# Designing a minibinder against GspH

The target is the type II transport protein GspH from Acinetobacter stercoris: MYRQEMNKIYQTIKHDIVFAKINALSQHQNIIICPSENFLICENNYWHKGMLIFVDKNMNKERDSTEKILLSSKTNLKYGTLIWKGFGNDQVLRFRSDNGLPLDSNGTFHYSAKDPDYSLNIYVSRMAQTRFEKTGK

The starting design is a 72-residue minibinder: NDDDVSEEELDELDKKMADLYAEALKKLSPETRKKIIQAMIDELKEEHSDEPIRFTKKYDKKFVERIKKILN

A model of the two together, with the target as the first chain:
Amino acid sequence: MYRQEMNKIYQTIKHDIVFAKINALSQHQNIIICPSENFLICENNYWHKGMLIFVDKNMNKERDSTEKILLSSKTNLKYGTLIWKGFGNDQVLRFRSDNGLPLDSNGTFHYSAKDPDYSLNIYVSRMAQTRFEKTGK
Amino acid sequence: NDDDVSEEELDELDKKMADLYAEALKKLSPETRKKIIQAMIDELKEEHSDEPIRFTKKYDKKFVERIKKILN
Repeated sequence: MYRQEMNKIYQTIKHDIVFAKINALSQHQNIIICPSENFLICENNYWHKGMLIFVDKNMNKERDSTEKILLSSKTNLKYGTLIWKGFGNDQVLRFRSDNGLPLDSNGTFHYSAKDPDYSLNIYVSRMAQTRFEKTGK
Repeated sequence: NDDDVSEEELDELDKKMADLYAEALKKLSPETRKKIIQAMIDELKEEHSDEPIRFTKKYDKKFVERIKKILN
């Protein structure tokens, strides 16, 4: 169960990042990934419940009804917590409309499982390349 | 390994991601495509003190090289 959640959260994050990158480029729109339980607006500190991917039209970091939702990913973590430590204090990743890249939104997801053998640092580069490193003993 | 994602699987995912991005680039004008590739090359030249950037920089290099190979 711990190993399955560890693998699933990495795969979900990688999938959603690739999705955002490709769609930002192909649709020529800025796209945000943010935490959300309700899948309507961004909700800080809810990465463990879900992620919301939407078109960002006004750069205010909050979704309104004019900003199209592209994807909702339920994370619903049972064995750990997930936090994002990015450049700056915002809990968003922004993918640029001109190249699809999160050049100003690189950082690290910290997945901290109750059994630390299944805890991960998930690195996200400025070109949306992802890798993980186990942090357990 | 029964359930752990191997480095080989991660490399294959990276290749698939690069292929998808390259397909999106092919739909853009040659001028725009070259600008995007040059911006990525310029980003690789920047020195950063941020530890996560240094850790992932080799994978960014692989991504750019694959994009250049596919399109050039």

The site spans a target helix bearing Tyr10, Lys14 and Lys21, nearby loops, and the strands and turn from Tyr123 to Lys134. Binder helix 1 follows the target helix and presents acidic side chains to target Arg131, while helices 2 and 3 gather around target Met127.

All structures and outcomes here come from computation, and none has been measured in an experiment. Each mutant is compared with its parent, the best design so far, and edits always refer to the binder.

## The N-terminal loop and the central patch

What happens when the starting design takes V5L and E51K?

The pair is predicted to improve binding, and this mutant becomes the parent. Binder Glu51 has no steady partner, whereas Lys51 forms a salt bridge with target Glu133. Position 5 only grazes the target as either valine or leucine. The new charge pair is the likelier cause, though neither edit is tested alone.

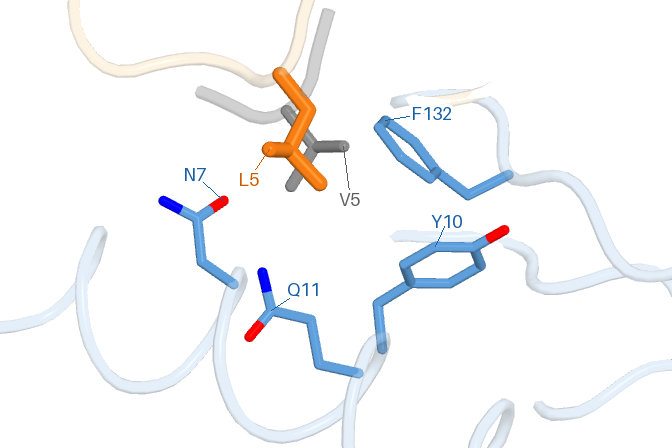
V5L near target Asn7, Tyr10, Gln11 and Phe132, with the old side chain gray, the new one orange and target residues blue. Only one of the repeated predictions is pictured each time, with dashes for its possible hydrogen bonds; the text follows the consensus of the predictions, so the two can differ.

How does a mutant with L20F and F63I fare?

It is far less likely to bind, by the model, and is dropped. Binder position 20 still meets target Ile22. Binder Phe63, however, rests against target Met127 and Gln129, while Ile63 only brushes Gln129. A shorter, branched side chain may leave the ring's space unfilled.

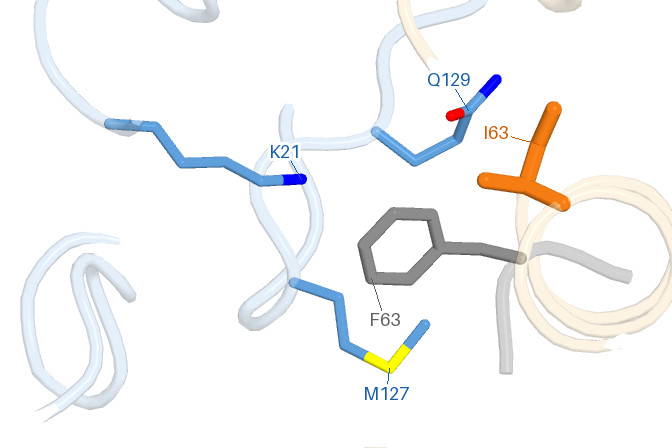
F63I beside target Lys21, Met127 and Gln129.

What do I36M and E43G do in helix 2?

They are predicted to be very damaging, so the parent stays. Binder Met36 trades target Asn99 for Leu25 and Asp98. Gly43 gives up glutamate's salt bridge to target Arg126 and nearly all its contact with Met127. Glycine may also loosen the helix.

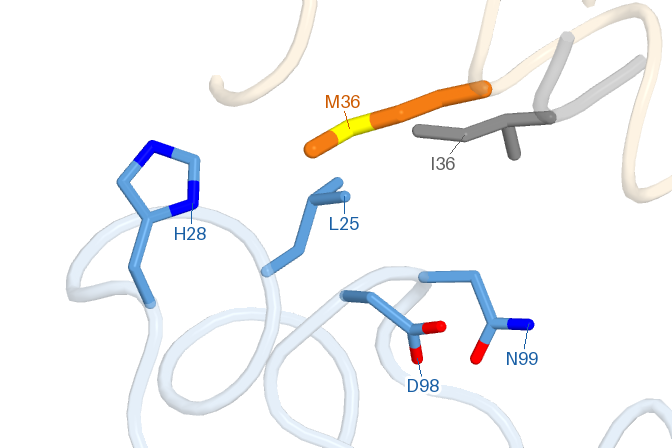
I36M among target Leu25, His28, Asp98 and Asn99.

What follows from Y21F together with D60N?

The mutant is expected to be a much weaker binder and is set aside. It cannot be placed reliably on the target. In the parent, Tyr21 hydrogen-bonds to the backbone of target Asn99, and Asp60 to target Ser125. The edits remove a hydroxyl and a charge, and either loss could matter.

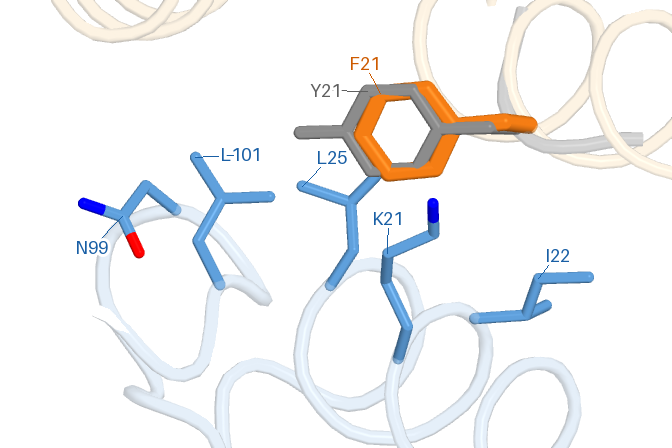
Y21F with target Lys21, Ile22, Leu25, Asn99 and Leu101.

## Around target Gln129 and Arg131

How does the parent respond to L10F and L28I?

These edits are predicted to impair binding and are not kept. Binder Leu10 nestles against target Tyr10, Arg131 and Phe132. Phe10 loses Tyr10, and the salt bridge from binder Glu7 to target Arg131 also goes, suggesting that the ring fits awkwardly. Binder Ile28 keeps little of leucine's contact with target Leu25.

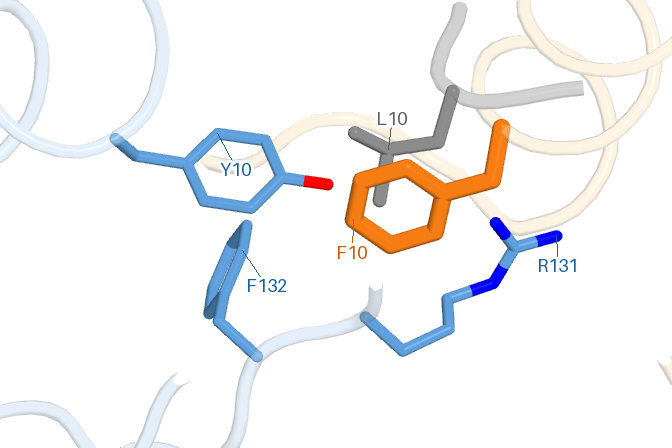
L10F against target Tyr10, Arg131 and Phe132.

What is the effect of E7Q with F63Y?

The combination is predicted to impair binding severely, leaving the parent in place. Binder Tyr63 gains a hydrogen bond to target Lys21 but leaves Met127. Neutral Gln7 cannot keep the salt bridge to target Arg131, and binder Asp4 parts from target Lys134. The new bond apparently does not repay these losses.

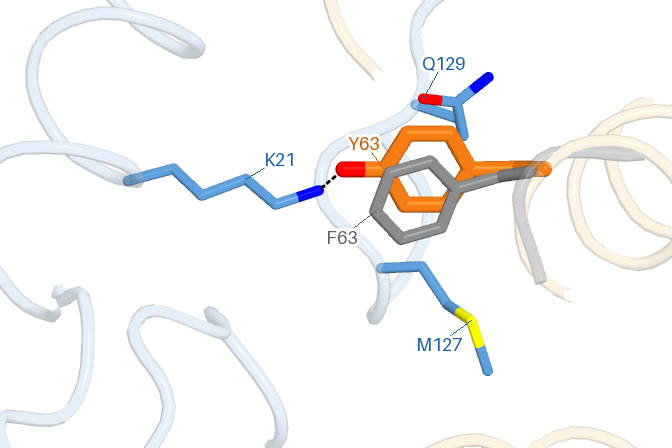
F63Y near target Lys21, Met127 and Gln129.

Where do L10W, D14Q, M17W and E43Y lead?

By the model, this mutant is far less likely to bind, and it is discarded. Its position on the target is uncertain, so only the old contacts offer clues. The edits remove the charges pairing binder Asp14 with target Lys14 and Arg131, and binder Glu43 with target Arg126. The tryptophans may also crowd the target helix near Tyr10 and Val18.

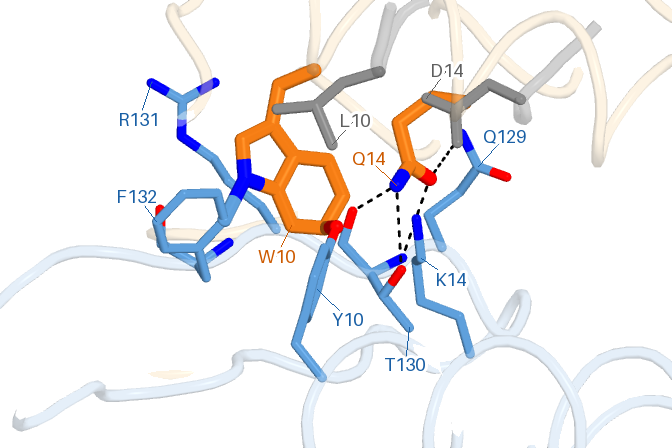
L10W and D14Q with target Tyr10, Lys14, Arg131 and Phe132.

What comes of combining D4E, D11S, I53M and D60R?

The set is predicted to be highly damaging and is not carried forward. No dependable complex emerges. Binder Ser11 lacks the charge that pairs Asp11 with target Arg131, and Arg60 puts a long cation where a short acid meets target Ser125. Since the D60N mutant also suffers, Asp60 may be important, although neither mutant isolates it.

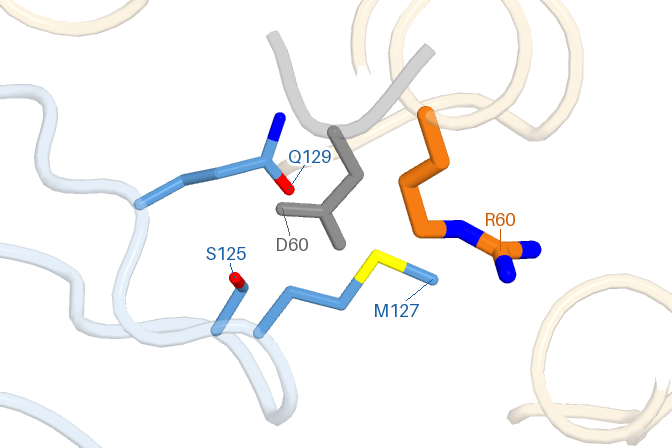
D60R beside target Ser125, Met127 and Gln129.

## Target Lys14 and the turn at Met127

How do D14Y and L44M affect the design?

They are expected to make a much weaker binder, so the parent stands. The model finds no convincing arrangement for the complex. Tyrosine cannot replace the salt bridges from binder Asp14 to target Lys14 and Arg131. That seems more disruptive than exchanging leucine for methionine against target Met127, but the effects cannot be separated.

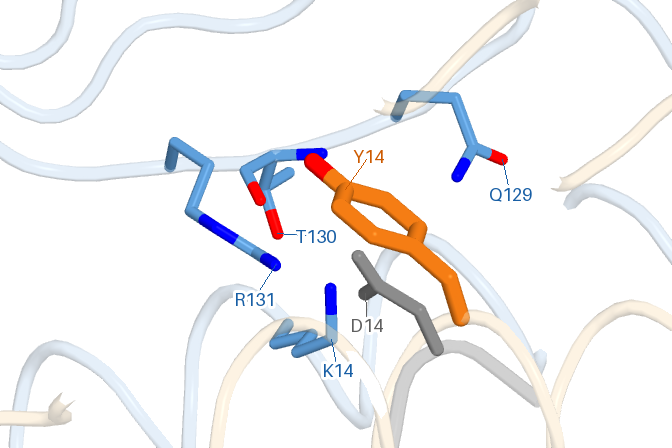
D14Y, laid onto the parent's pose, near target Lys14, Gln129, Thr130 and Arg131.

What about L13E paired with E43Q?

The pair is predicted to be tolerated, with about the same outcome as the parent, which is retained. Binder Glu13 turns leucine's contact with target Lys14 into a salt bridge and hydrogen-bonds to Gln11. Binder Gln43 loses its salt bridge but still lies against target Arg126 and Met127, and adds Leu103. Shape may matter more than charge at position 43, or Glu13 may offset a loss.

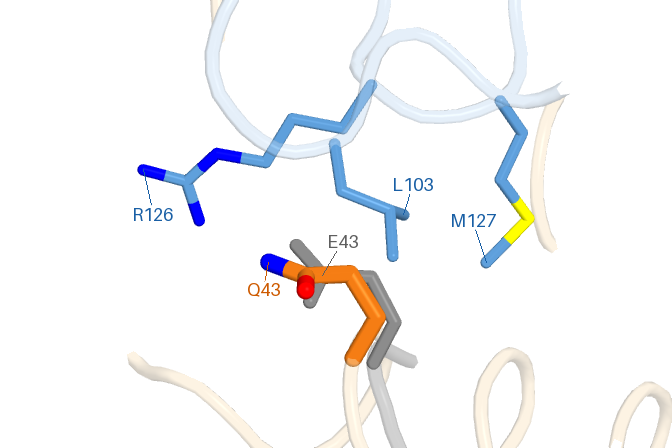
E43Q next to target Leu103, Arg126 and Met127.

What results from M40H and I41V?

This mutant is more likely to bind, by the model, and becomes the parent. Binder His40 keeps methionine's contacts with target Leu101 and Met127 and adds a hydrogen bond to Lys21. Position 41 has no lasting contact before or after. Histidine plausibly suits this mix of nonpolar and polar neighbors, even though helix 1 loses some packing nearby.

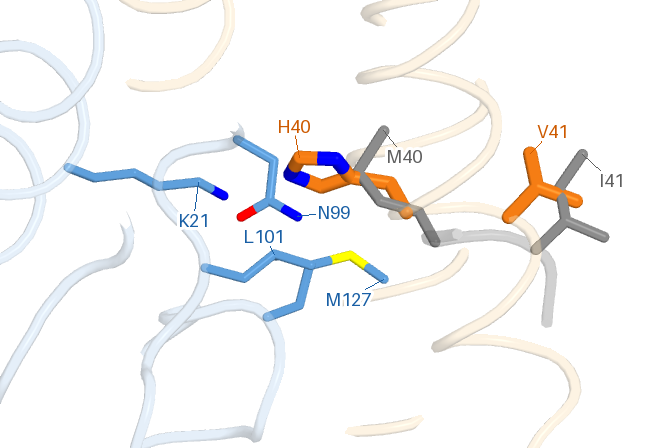
M40H and I41V with target Lys21, Asn99, Leu101 and Met127.

How does this parent take E43G and F63W?

The edits are predicted to impair binding greatly and are dropped. Binder Gly43 again loses target Arg126 and scarcely reaches Met127. Binder Trp63 keeps target Gln129 but loses Met127 despite its larger ring. Thinner cover over that methionine may contribute, as may the lost salt bridge from binder Asp11 to target Arg131.

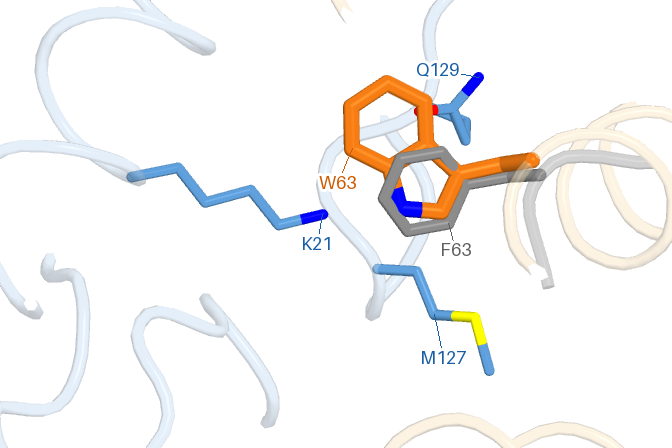
F63W beside target Lys21, Met127 and Gln129.

## Across the whole binding face

What do L5F, A39D, H40Q and F63Y do together?

They are expected to give a weaker binder and are not adopted. Binder Phe5 adds contact with target Phe132, but Asp39 loses alanine's contact with target Asn99. The hydrogen bond to target Lys21 passes from binder position 40 to Tyr63. Here tyrosine keeps target Met127, so losing that contact cannot explain every result at position 63.

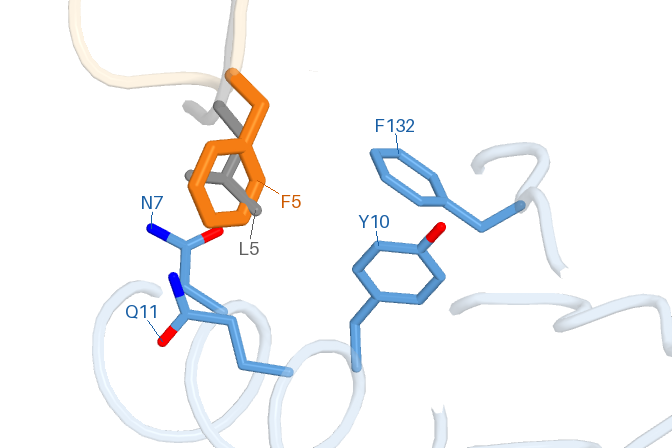
L5F among target Asn7, Tyr10, Gln11 and Phe132.

How does a mutant carrying E9D, Y21L, H48P and I53L compare?

It is expected to be a stronger binder and becomes the parent. Binder Leu21 gives up target Leu25 and the hydrogen bond to Asn99, keeps Lys21 and picks up Ile22. Binder Leu53 meets target Arg126 as position 48 lets go of it, while position 9 has no steady partner. Rearranged packing may explain the gain, but no single edit can be credited. Tyr21 is dispensable in this setting, which casts more suspicion on D60N in the earlier Y21F mutant.

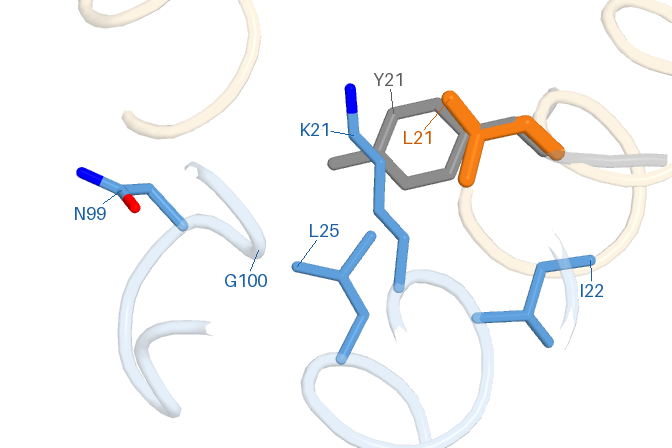
Y21L near target Lys21, Ile22, Leu25 and Asn99.

What is the outcome of L13F, E43D, P52S and F55L?

They are predicted to be very damaging, and the parent remains. Binder Phe55 spreads across target Tyr123, Arg131, Phe132 and Glu133, whereas Leu55 reaches only Tyr123. The shorter Asp43 loses target Met127 and the salt bridge to Arg126. Binder Ser52 keeps target Tyr123 and Phe13 adds target Val18, so reduced reach at positions 43 and 55 is a plausible cause.

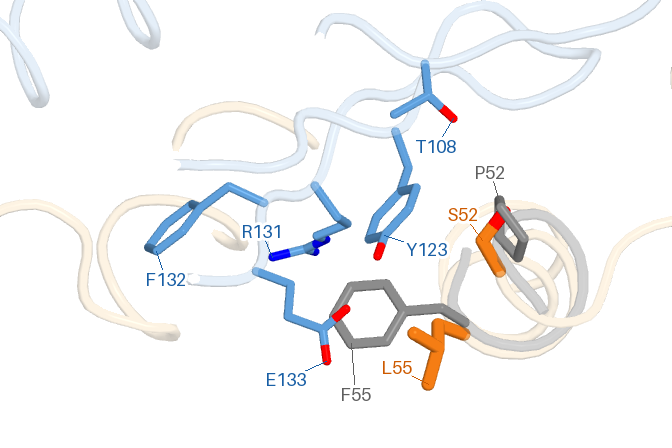
F55L and P52S with target Thr108, Tyr123, Arg131, Phe132 and Glu133.

What happens with D4N, L20W, E43K and Y59L?

The mutant is far less likely to bind, by the model, and is not kept. Its placement is too uncertain to reveal new contacts. Binder Lys43 would bring a like charge to target Arg126, Asn4 cannot form salt bridges with target Arg3 and Lys134, and Leu59 cannot make tyrosine's hydrogen bond to target Arg131. Any of these, or the bulk of Trp20, could contribute.

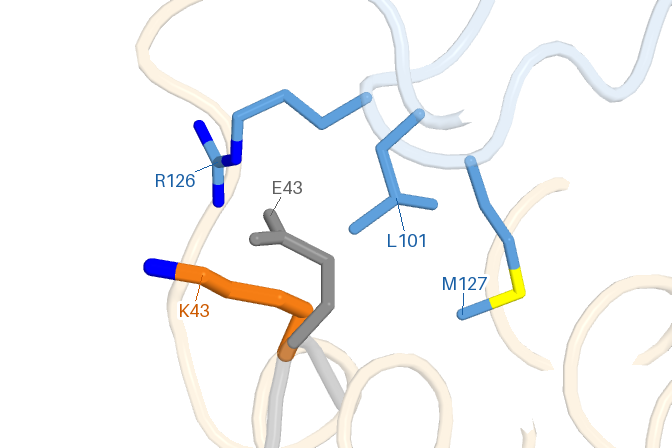
E43K, laid onto the parent's pose, near target Leu101, Arg126 and Met127.

## What GspH wants from a binder

The best design carries V5L, E9D, Y21L, M40H, I41V, H48P, E51K and I53L, and is predicted to bind far better than the start: NDDDLSEEDLDELDKKMADLLAEALKKLSPETRKKIIQAHVDELKEEPSDKPLRFTKKYDKKFVERIKKILN

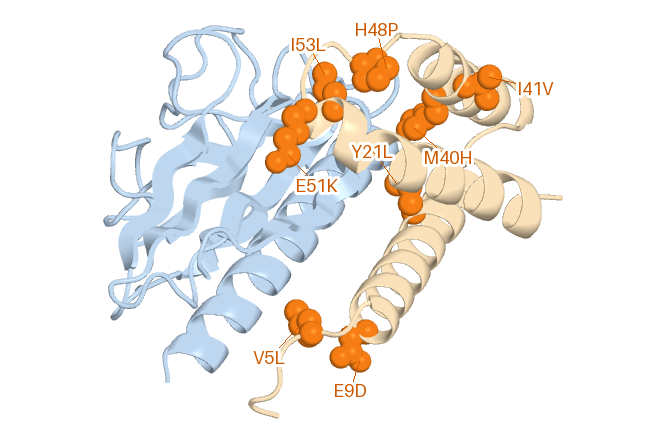
The final complex, with the target pale blue, the binder pale orange and side chains that differ from the start as orange spheres.

The predictions favor acids at binder positions 4, 7 and 14, facing target Arg3, Lys134, Arg131 and Lys14, and a lysine at 51 opposite target Glu133. Around target Met127, they favor binder His40, which packs while bonding to target Lys21, along with Leu44, Phe63 and Val64. Binder Asp60 suits target Ser125, and glutamate or possibly glutamine at 43 suits target Arg126. Leucines at 10 and 21 fit the target helix, and binder Phe55 covers the strands.

Because every mutant combines edits, these preferences are inferences. The predictions argue against removing the acids at 7, 14 or 60, putting aromatic bulk at 10, shrinking Phe55, replacing Phe63 with isoleucine or a larger aromatic, and making position 43 short, aromatic or positive.